# Shaping a nanobody against a NifU family protein

How can a nanobody cover a greasy, largely helical surface while accommodating the charged and polar groups around it? That is the problem posed by this site on a NifU family protein from a Chloroflexota bacterium, where methionine, leucine and phenylalanine lie among lysines, acids and glutamines. All structures and binding effects here are computed; none is measured in a laboratory.

Target sequence: MRDQIEGVLEKFRPGFQADGADLALGNVDGGNVEVKLLVGPNTCEECMLPPDQLEKMFEMSIKQSVATVQSVKVVREEALT

Starting nanobody: EVQLQASGGGLVQAGGSLRLSCAASGSIRIVLQMAWYRQSPGKERELVAKSVLDYTLYADSVKGRFTISNDAAKNTVDLQMNSLKPEDTAVYYCNAVVLLDSVPPNPLDAVWGQGTQVTVSS

Backbone model:
Amino acid sequence: MRDQIEGVLEKFRPGFQADGADLALGNVDGGNVEVKLLVGPNTCEECMLPPDQLEKMFEMSIKQSVATVQSVKVVREEALT
Amino acid sequence: EVQLQASGGGLVQAGGSLRLSCAASGSIRIVLQMAWYRQSPGKERELVAKSVLDYTLYADSVKGRFTISNDAAKNTVDLQMNSLKPEDTAVYYCNAVVLLDSVPPNPLDAVWGQGTQVTVSS
């Protein structure tokens, strides 16, 4: 499950990196997936969708590869320098 | 395989308008996201506008001047650029995240189009 979810996230990473952010897979608990939005001083904050829209986008995308996923939570993390 | 075709660039006077178009071709089931980025010489690529499902987002520098619109039937997204300034001079790239008709382990694909030059003269 984690490898399949990471494969989906890898398709999104270049777009987020272009905006000065990145993505990482967090906790996976049953059908509940945590996606970390990695941000830092160079992140284009105006480029980011609202959290609920990001969650909807990732949920739809991940479900296409991993049908048992039920929800995605996006958690912001100040991890980029 | 999916390909993006960007068009509509050119030379225009400051205050003028241009309309860019980005067409996705291939065996696409759904277009999840389409976006326009731009890159000026000596600068990093920056977001201009993004359309994700039914949500649209614009960079602050273009709000009120640029409008993104899509045609799901044609798998196209257009960028109407009004009140152009010399600072808008750049190569404009479109990007899409799509779901394919095929059934690979991961039906998602992320694609960048070739750039189209926009030059705004003062």

Numbering is sequential along each chain. The nanobody's CDR1 loop starts against the target's Met60 and Gln64, CDR2 spans target Cys47 to Met60, and CDR3 reaches target Lys11, Phe12 and Ser61 to Ser65. Substitutions are always in the nanobody, and each candidate is compared with its parent, the best design so far.

## Candidate 1

What follows from Leu53Phe + Leu57Trp + Asn106Tyr + Leu108Trp in CDR2 and CDR3?

Prediction: The candidate underperforms badly in silico. Leu53 and Leu57 originally lie against the target's Met60 and Leu49, respectively, Leu108 against its Phe12, and Asn106 bonds to its Gly7 backbone. No reliable pose emerges with the four aromatics, which may be collectively too bulky.

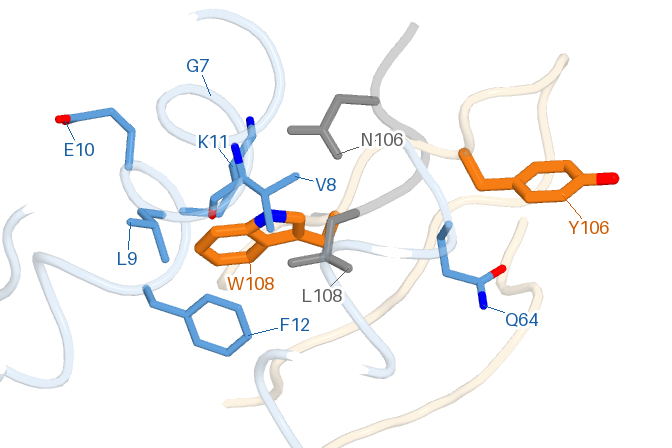
Leu108Trp and Asn106Tyr overlaid on the parent's pose near target Gly7, Lys11 and Phe12, with old side chains gray, new ones orange and target residues blue. Each close-up shows one of several predicted models, with close polar atoms joined by dashes; the description keeps to bonds found in a majority of the models.

## Candidate 2

How does Gln33Leu + Leu108Val, in CDR1 and CDR3, compare?

Prediction: It outperforms in silico and becomes the parent. Leu33 settles against the target's Met57, which glutamine only grazes, while the smaller Val108 still meets target Lys11, Phe12 and Ser61. A nonpolar partner plausibly suits that methionine.

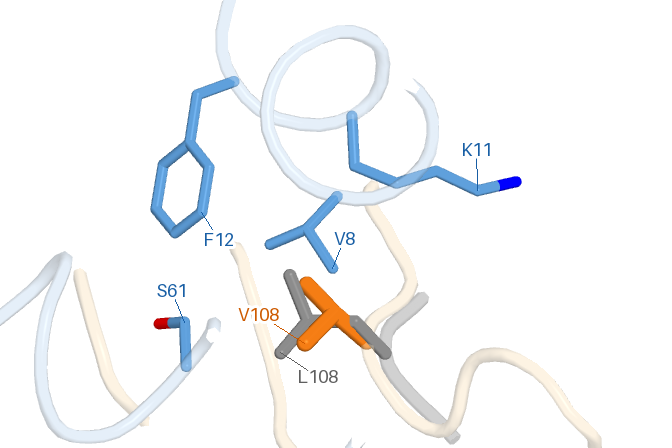
Leu108Val beside target Val8, Lys11, Phe12 and Ser61.

## Candidate 3

What does Ile30Lys + Leu32Val do in CDR1?

Prediction: The pair outperforms in silico and is carried forward. Lys30 rests on the target's Met60, scarcely reached by isoleucine, probably using its hydrocarbon stem. Val32 keeps that methionine and adds target Phe12, although Val108 leaves the ring.

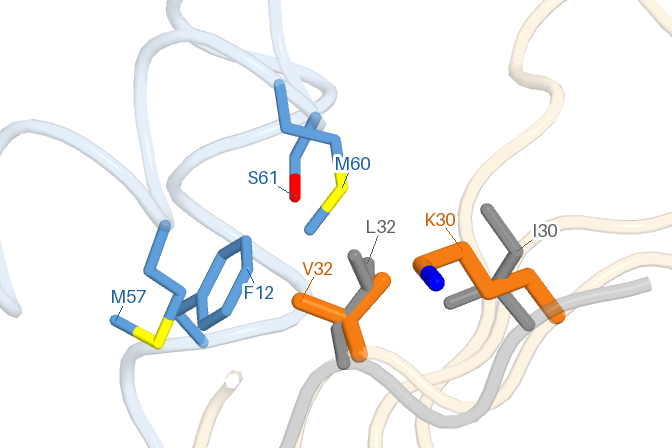
Leu32Val and Ile30Lys near target Phe12 and Met60.

## Candidate 4

How does CDR2 respond to Leu53Asp + Leu57Trp?

Prediction: This version underperforms in silico. Asp53 gives up leucine's contacts with the target's Lys56 and Met60. Trp57 bonds to the target's Glu46 backbone but leaves its Leu49. The lost nonpolar contact may outweigh the new bond.

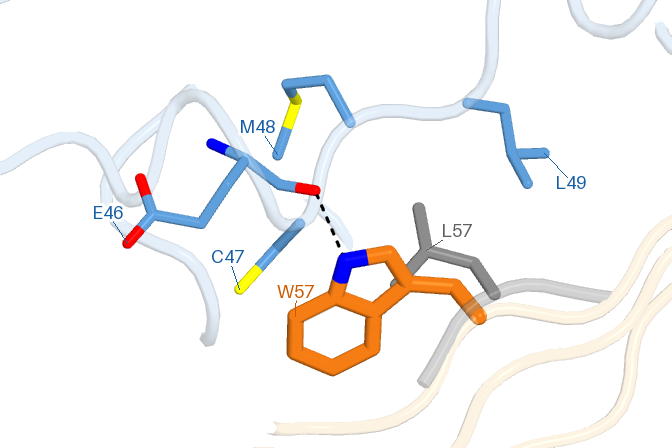
Leu57Trp beside target Glu46, Cys47 and Leu49.

## Candidate 5

What comes of Val31Ile + Ala110Gly in CDR1 and CDR3?

Prediction: A new parent emerges, outperforming the old in silico. Position 31 has no steady contact either way, and Gly110 mostly withdraws from target Lys11. The benefit may be indirect: despite losses elsewhere, Leu33 gains the target's Phe12, and Leu99 its Met60 and Ser61.

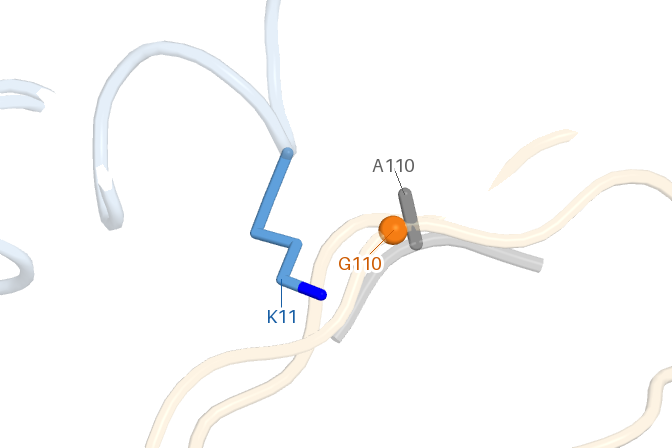
Ala110Gly beside target Lys11.

## Candidate 6

Where does Met34Ala + Pro107Leu, in the same loops, lead?

Prediction: In silico, it underperforms. Position 34 stays off the interface, while Leu107 trades proline's contacts with target Gln64 and Ser65 for Ser61. Nanobody Arg29 loses its hydrogen bond to that glutamine, suggesting a shifted fit.

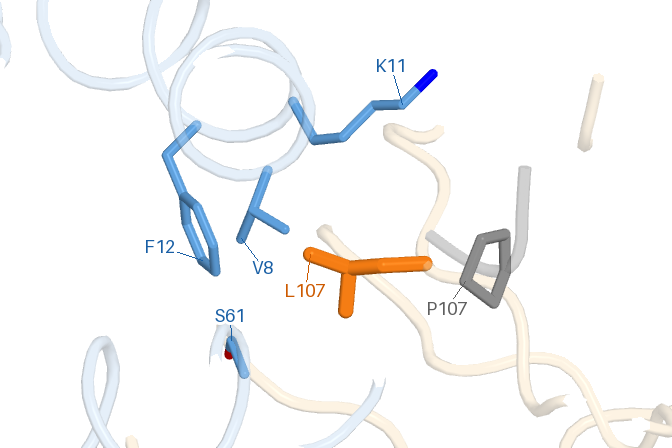
Pro107Leu near target Lys11 and Ser61, with the parent overlaid on the new pose.

## Candidate 7

What is the effect of Lys30Arg + Leu33Gln in CDR1?

Prediction: These substitutions underperform in silico. Arg30 preserves contact with target Met60, but Gln33 keeps only Met57 of leucine's two target partners, losing Phe12. With candidate 2, this suggests that position 33 prefers a hydrophobic side chain.

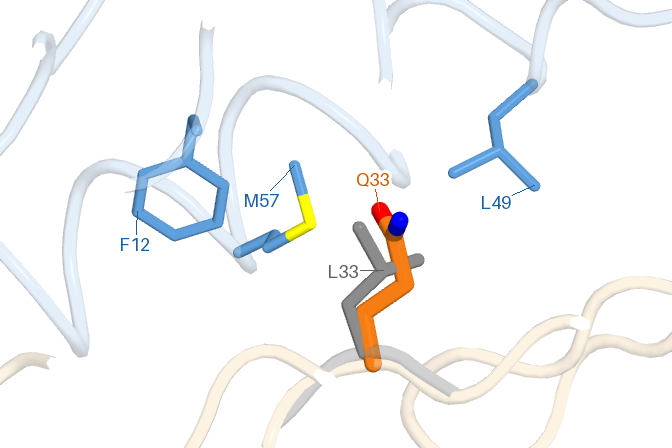
Leu33Gln near target Phe12, Leu49 and Met57.

## Candidate 8

How does Val52Ala + Pro104Ser + Asn106Glu + Pro107Ala fare across CDR2 and CDR3?

Prediction: It outperforms in silico, and all four substitutions are kept. Ala52 retains target Leu49 and releases Met57, which nanobody Leu53 picks up. Positions 104 and 106 remain peripheral, and Ala107 preserves proline's contacts. Removing two prolines may let CDR3 relax, since Leu100 gains a backbone hydrogen bond to target Gln64.

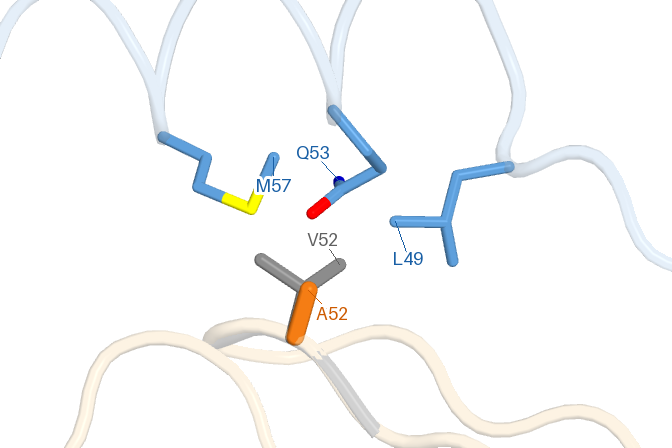
Val52Ala near target Leu49, Gln53 and Met57.

## Candidate 9

What happens with Val32Tyr + Leu57Arg in CDR1 and CDR2?

Prediction: The result underperforms in silico. Tyr32 extends beyond target Phe12 to Met60 and Ser61, while Arg57 exchanges packing on target Cys47 and Leu49 for backbone hydrogen bonds. Nanobody Arg29, Ala52 and Leu99 each lose a contact, so the larger residues may displace others.

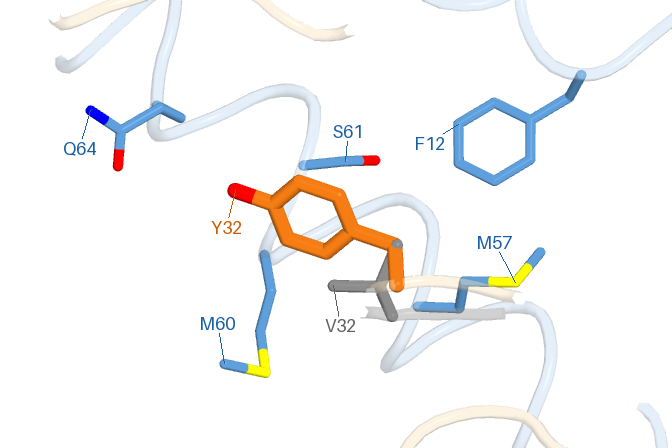
Val32Tyr near target Phe12, Met60 and Ser61.

## Candidate 10

How do CDR2 and CDR3 take Leu57Trp + Leu100Glu + Ala107Arg + Gly110Pro?

Prediction: The design underperforms by a wide margin in silico. Trp57 again leaves target Leu49, Glu100 loses the backbone bond to target Gln64, and Arg107 abandons target Gln64 and Ser65. Pro110 makes no steady contact. New charges and a stiffer backbone may unseat CDR3.

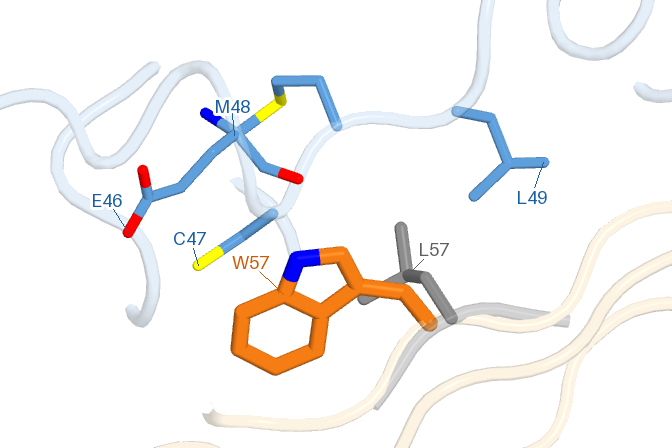
Leu57Trp beside target Glu46, Cys47 and Leu49.

## Candidate 11

What does Leu99Ser + Val108Ser do in CDR3?

Prediction: It sharply underperforms in silico. In the parent, these residues together cover the target's Val8, Lys11, Met60, Ser61 and Gln64. The serines merely brush the lysine and glutamine, and are probably too small and polar to fill that space.

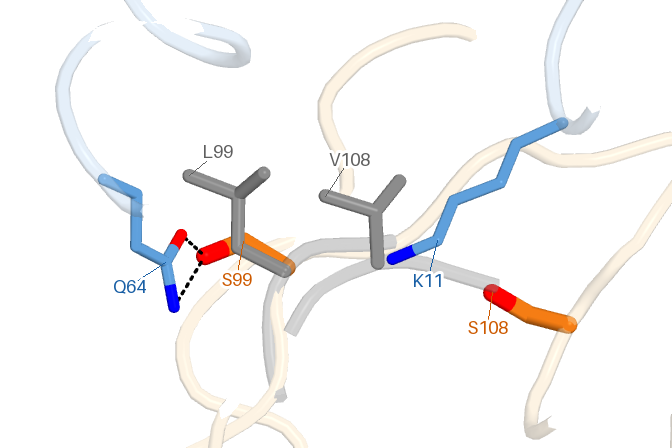
Val108Ser and Leu99Ser near target Lys11 and Gln64, with the parent overlaid on the new pose.

## Candidate 12

How does Leu53Phe + Ser102Arg + Val103Thr + Asp109Ala, in CDR2 and CDR3, compare?

Prediction: It roughly ties in silico, so the parent stays. Phe53 meets the same target residues as leucine: Lys56, Met57 and Met60. Positions 102 and 103 remain off the interface, and Ala109 gives up a salt bridge to target Lys11.

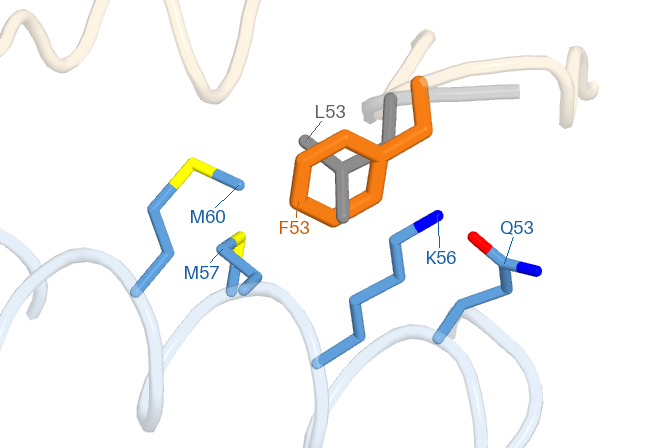
Leu53Phe beside target Lys56, Met57 and Met60.

## Candidate 13

And Val103Thr + Asp109Ala alone?

Prediction: This pair also matches the parent in silico and is not kept. Thr103 makes no steady contact, and the bridge to target Lys11 again disappears. It seems dispensable, perhaps because water competes for exposed charges.

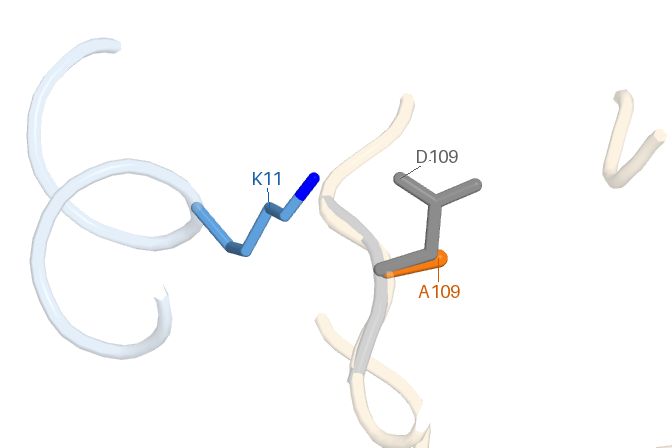
Asp109Ala beside target Lys11.

## Candidate 14

What results from Arg29Gln + Tyr55His + Ala107Asp + Gly110Leu across all three loops?

Prediction: The combination underperforms heavily in silico. Gln29 still bonds to target Gln64, and His55 keeps tyrosine's partners. Asp107 adds a hydrogen bond to target Ser65, and Leu110 reaches target Pro14. These contacts do not explain the drop, though nanobody Val32 does lose target Phe12.

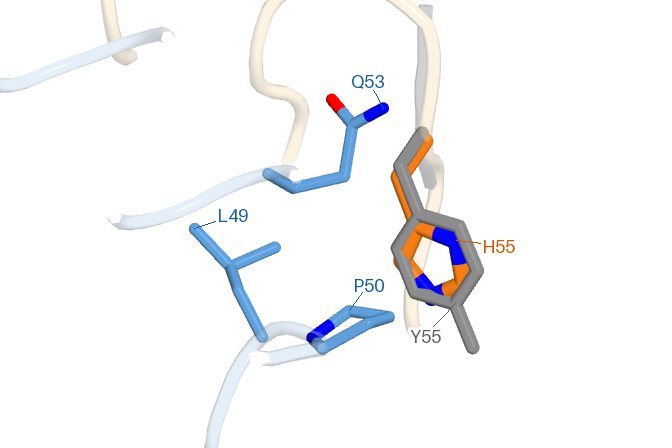
Tyr55His beside target Leu49, Pro50 and Gln53.

## Candidate 15

How does Arg29Leu + Leu53Glu + Leu57Phe + Leu100Tyr, also spanning all three loops, fare?

Prediction: In silico, it underperforms severely. Leu29 cannot hydrogen-bond to target Gln64, Glu53 leaves the target's Lys56, Met57 and Met60, and Phe57 loses its Leu49. Tyr100 keeps the backbone bond. As in candidate 4, an acid at 53 appears ill suited to the methionines.

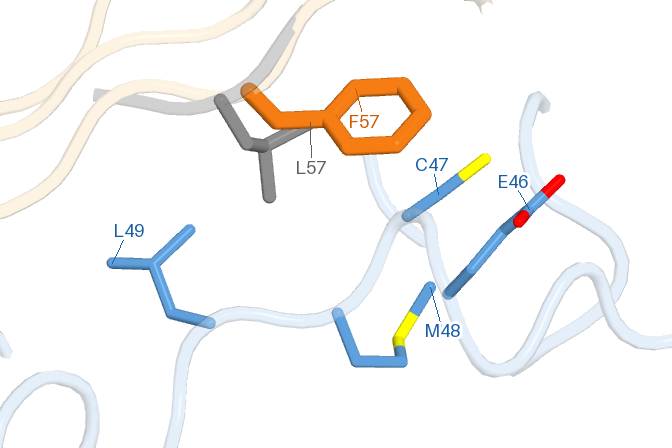
Leu57Phe beside target Glu46, Cys47 and Leu49.

## Candidate 16

What does Asp109Leu + Gly110Asn do in CDR3?

Prediction: A large deficit appears as the pair underperforms in silico. Leu109 drops the bridge to target Lys11, while Asn110 bonds to that lysine's backbone. Nanobody Leu33 and Tyr37 lose contacts. Since the bridge is expendable in candidate 13, leucine's bulk or the loss of glycine is a likelier cause.

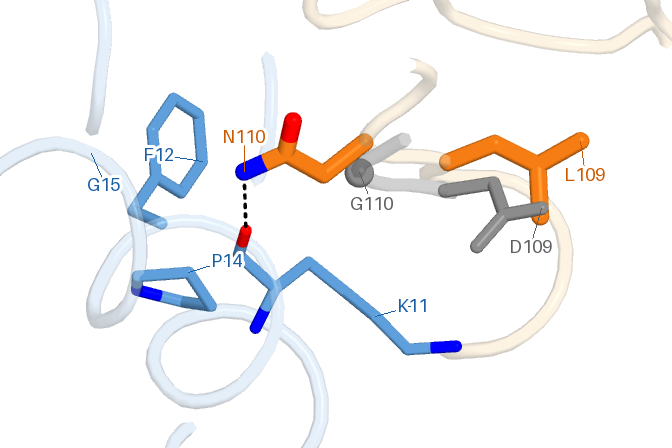
Gly110Asn and Asp109Leu near target Lys11, Pro14 and Gly15.

## Candidate 17

What follows from Leu99Lys + Val108Ile in CDR3?

Prediction: It underperforms its parent in silico. Lys99 bonds to target Gln64 but leaves Ser61, and Ile108 loses target Val8 and Gln64. Nanobody Arg29 and Leu100 both lose their bonds to that glutamine, so one new bond may come at the expense of two.

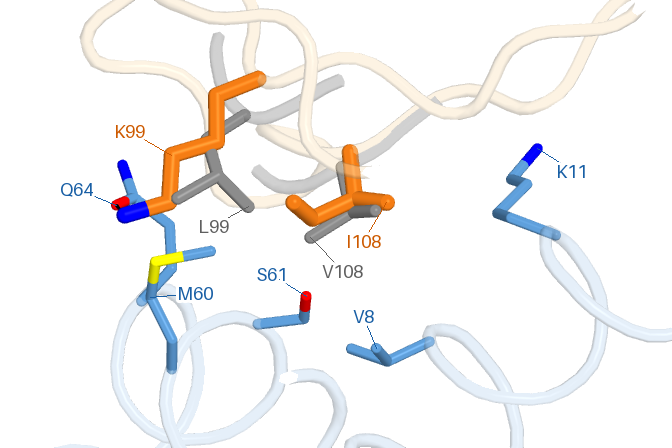
Val108Ile and Leu99Lys near target Val8, Lys11, Met60 and Gln64.

## What the predictions favor

Candidate 8 is the best overall, far outperforming the start in silico with a confidently modelled interface. It accumulates the substitutions of candidates 2, 3, 5 and 8.

Final nanobody: EVQLQASGGGLVQAGGSLRLSCAASGSIRKIVLMAWYRQSPGKERELVAKSALDYTLYADSVKGRFTISNDAAKNTVDLQMNSLKPEDTAVYYCNAVVLLDSVSPEAVDGVWGQGTQVTVSS

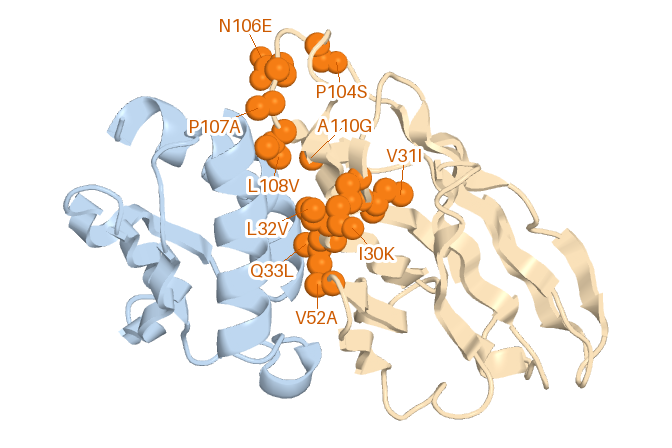
The final complex, with the target pale blue, the nanobody pale orange and side chains that differ from the start as orange spheres.

The predictions favor modest nonpolar side chains over the target's Phe12, Met57, Met60 and Ser61, supplied by nanobody Val32, Leu33, Leu53, Val97, Leu99 and Val108, with Lys30 alongside. Phenylalanine also seems tolerated at 53. The target's Cys47 to Pro50 stretch is covered by nanobody Leu47, Ala52, Tyr55 and Leu57.

Polar anchors complete the modelled interface: nanobody Tyr37 and Lys50, never varied, engage target Asp19, while Arg29 and the Leu100 backbone bond to target Gln64. Small residues are favored at nanobody positions 107 and 110, and the Asp109 salt bridge appears optional.

The predictions discourage acids at nanobody position 53, aromatics or arginine at 57, serines at 99 and 108, and bulky replacements for Ala107 or Gly110. Because substitutions come in groups, these individual preferences remain inferences, but extra hydrogen bonds repeatedly fail to make up for lost nonpolar contact.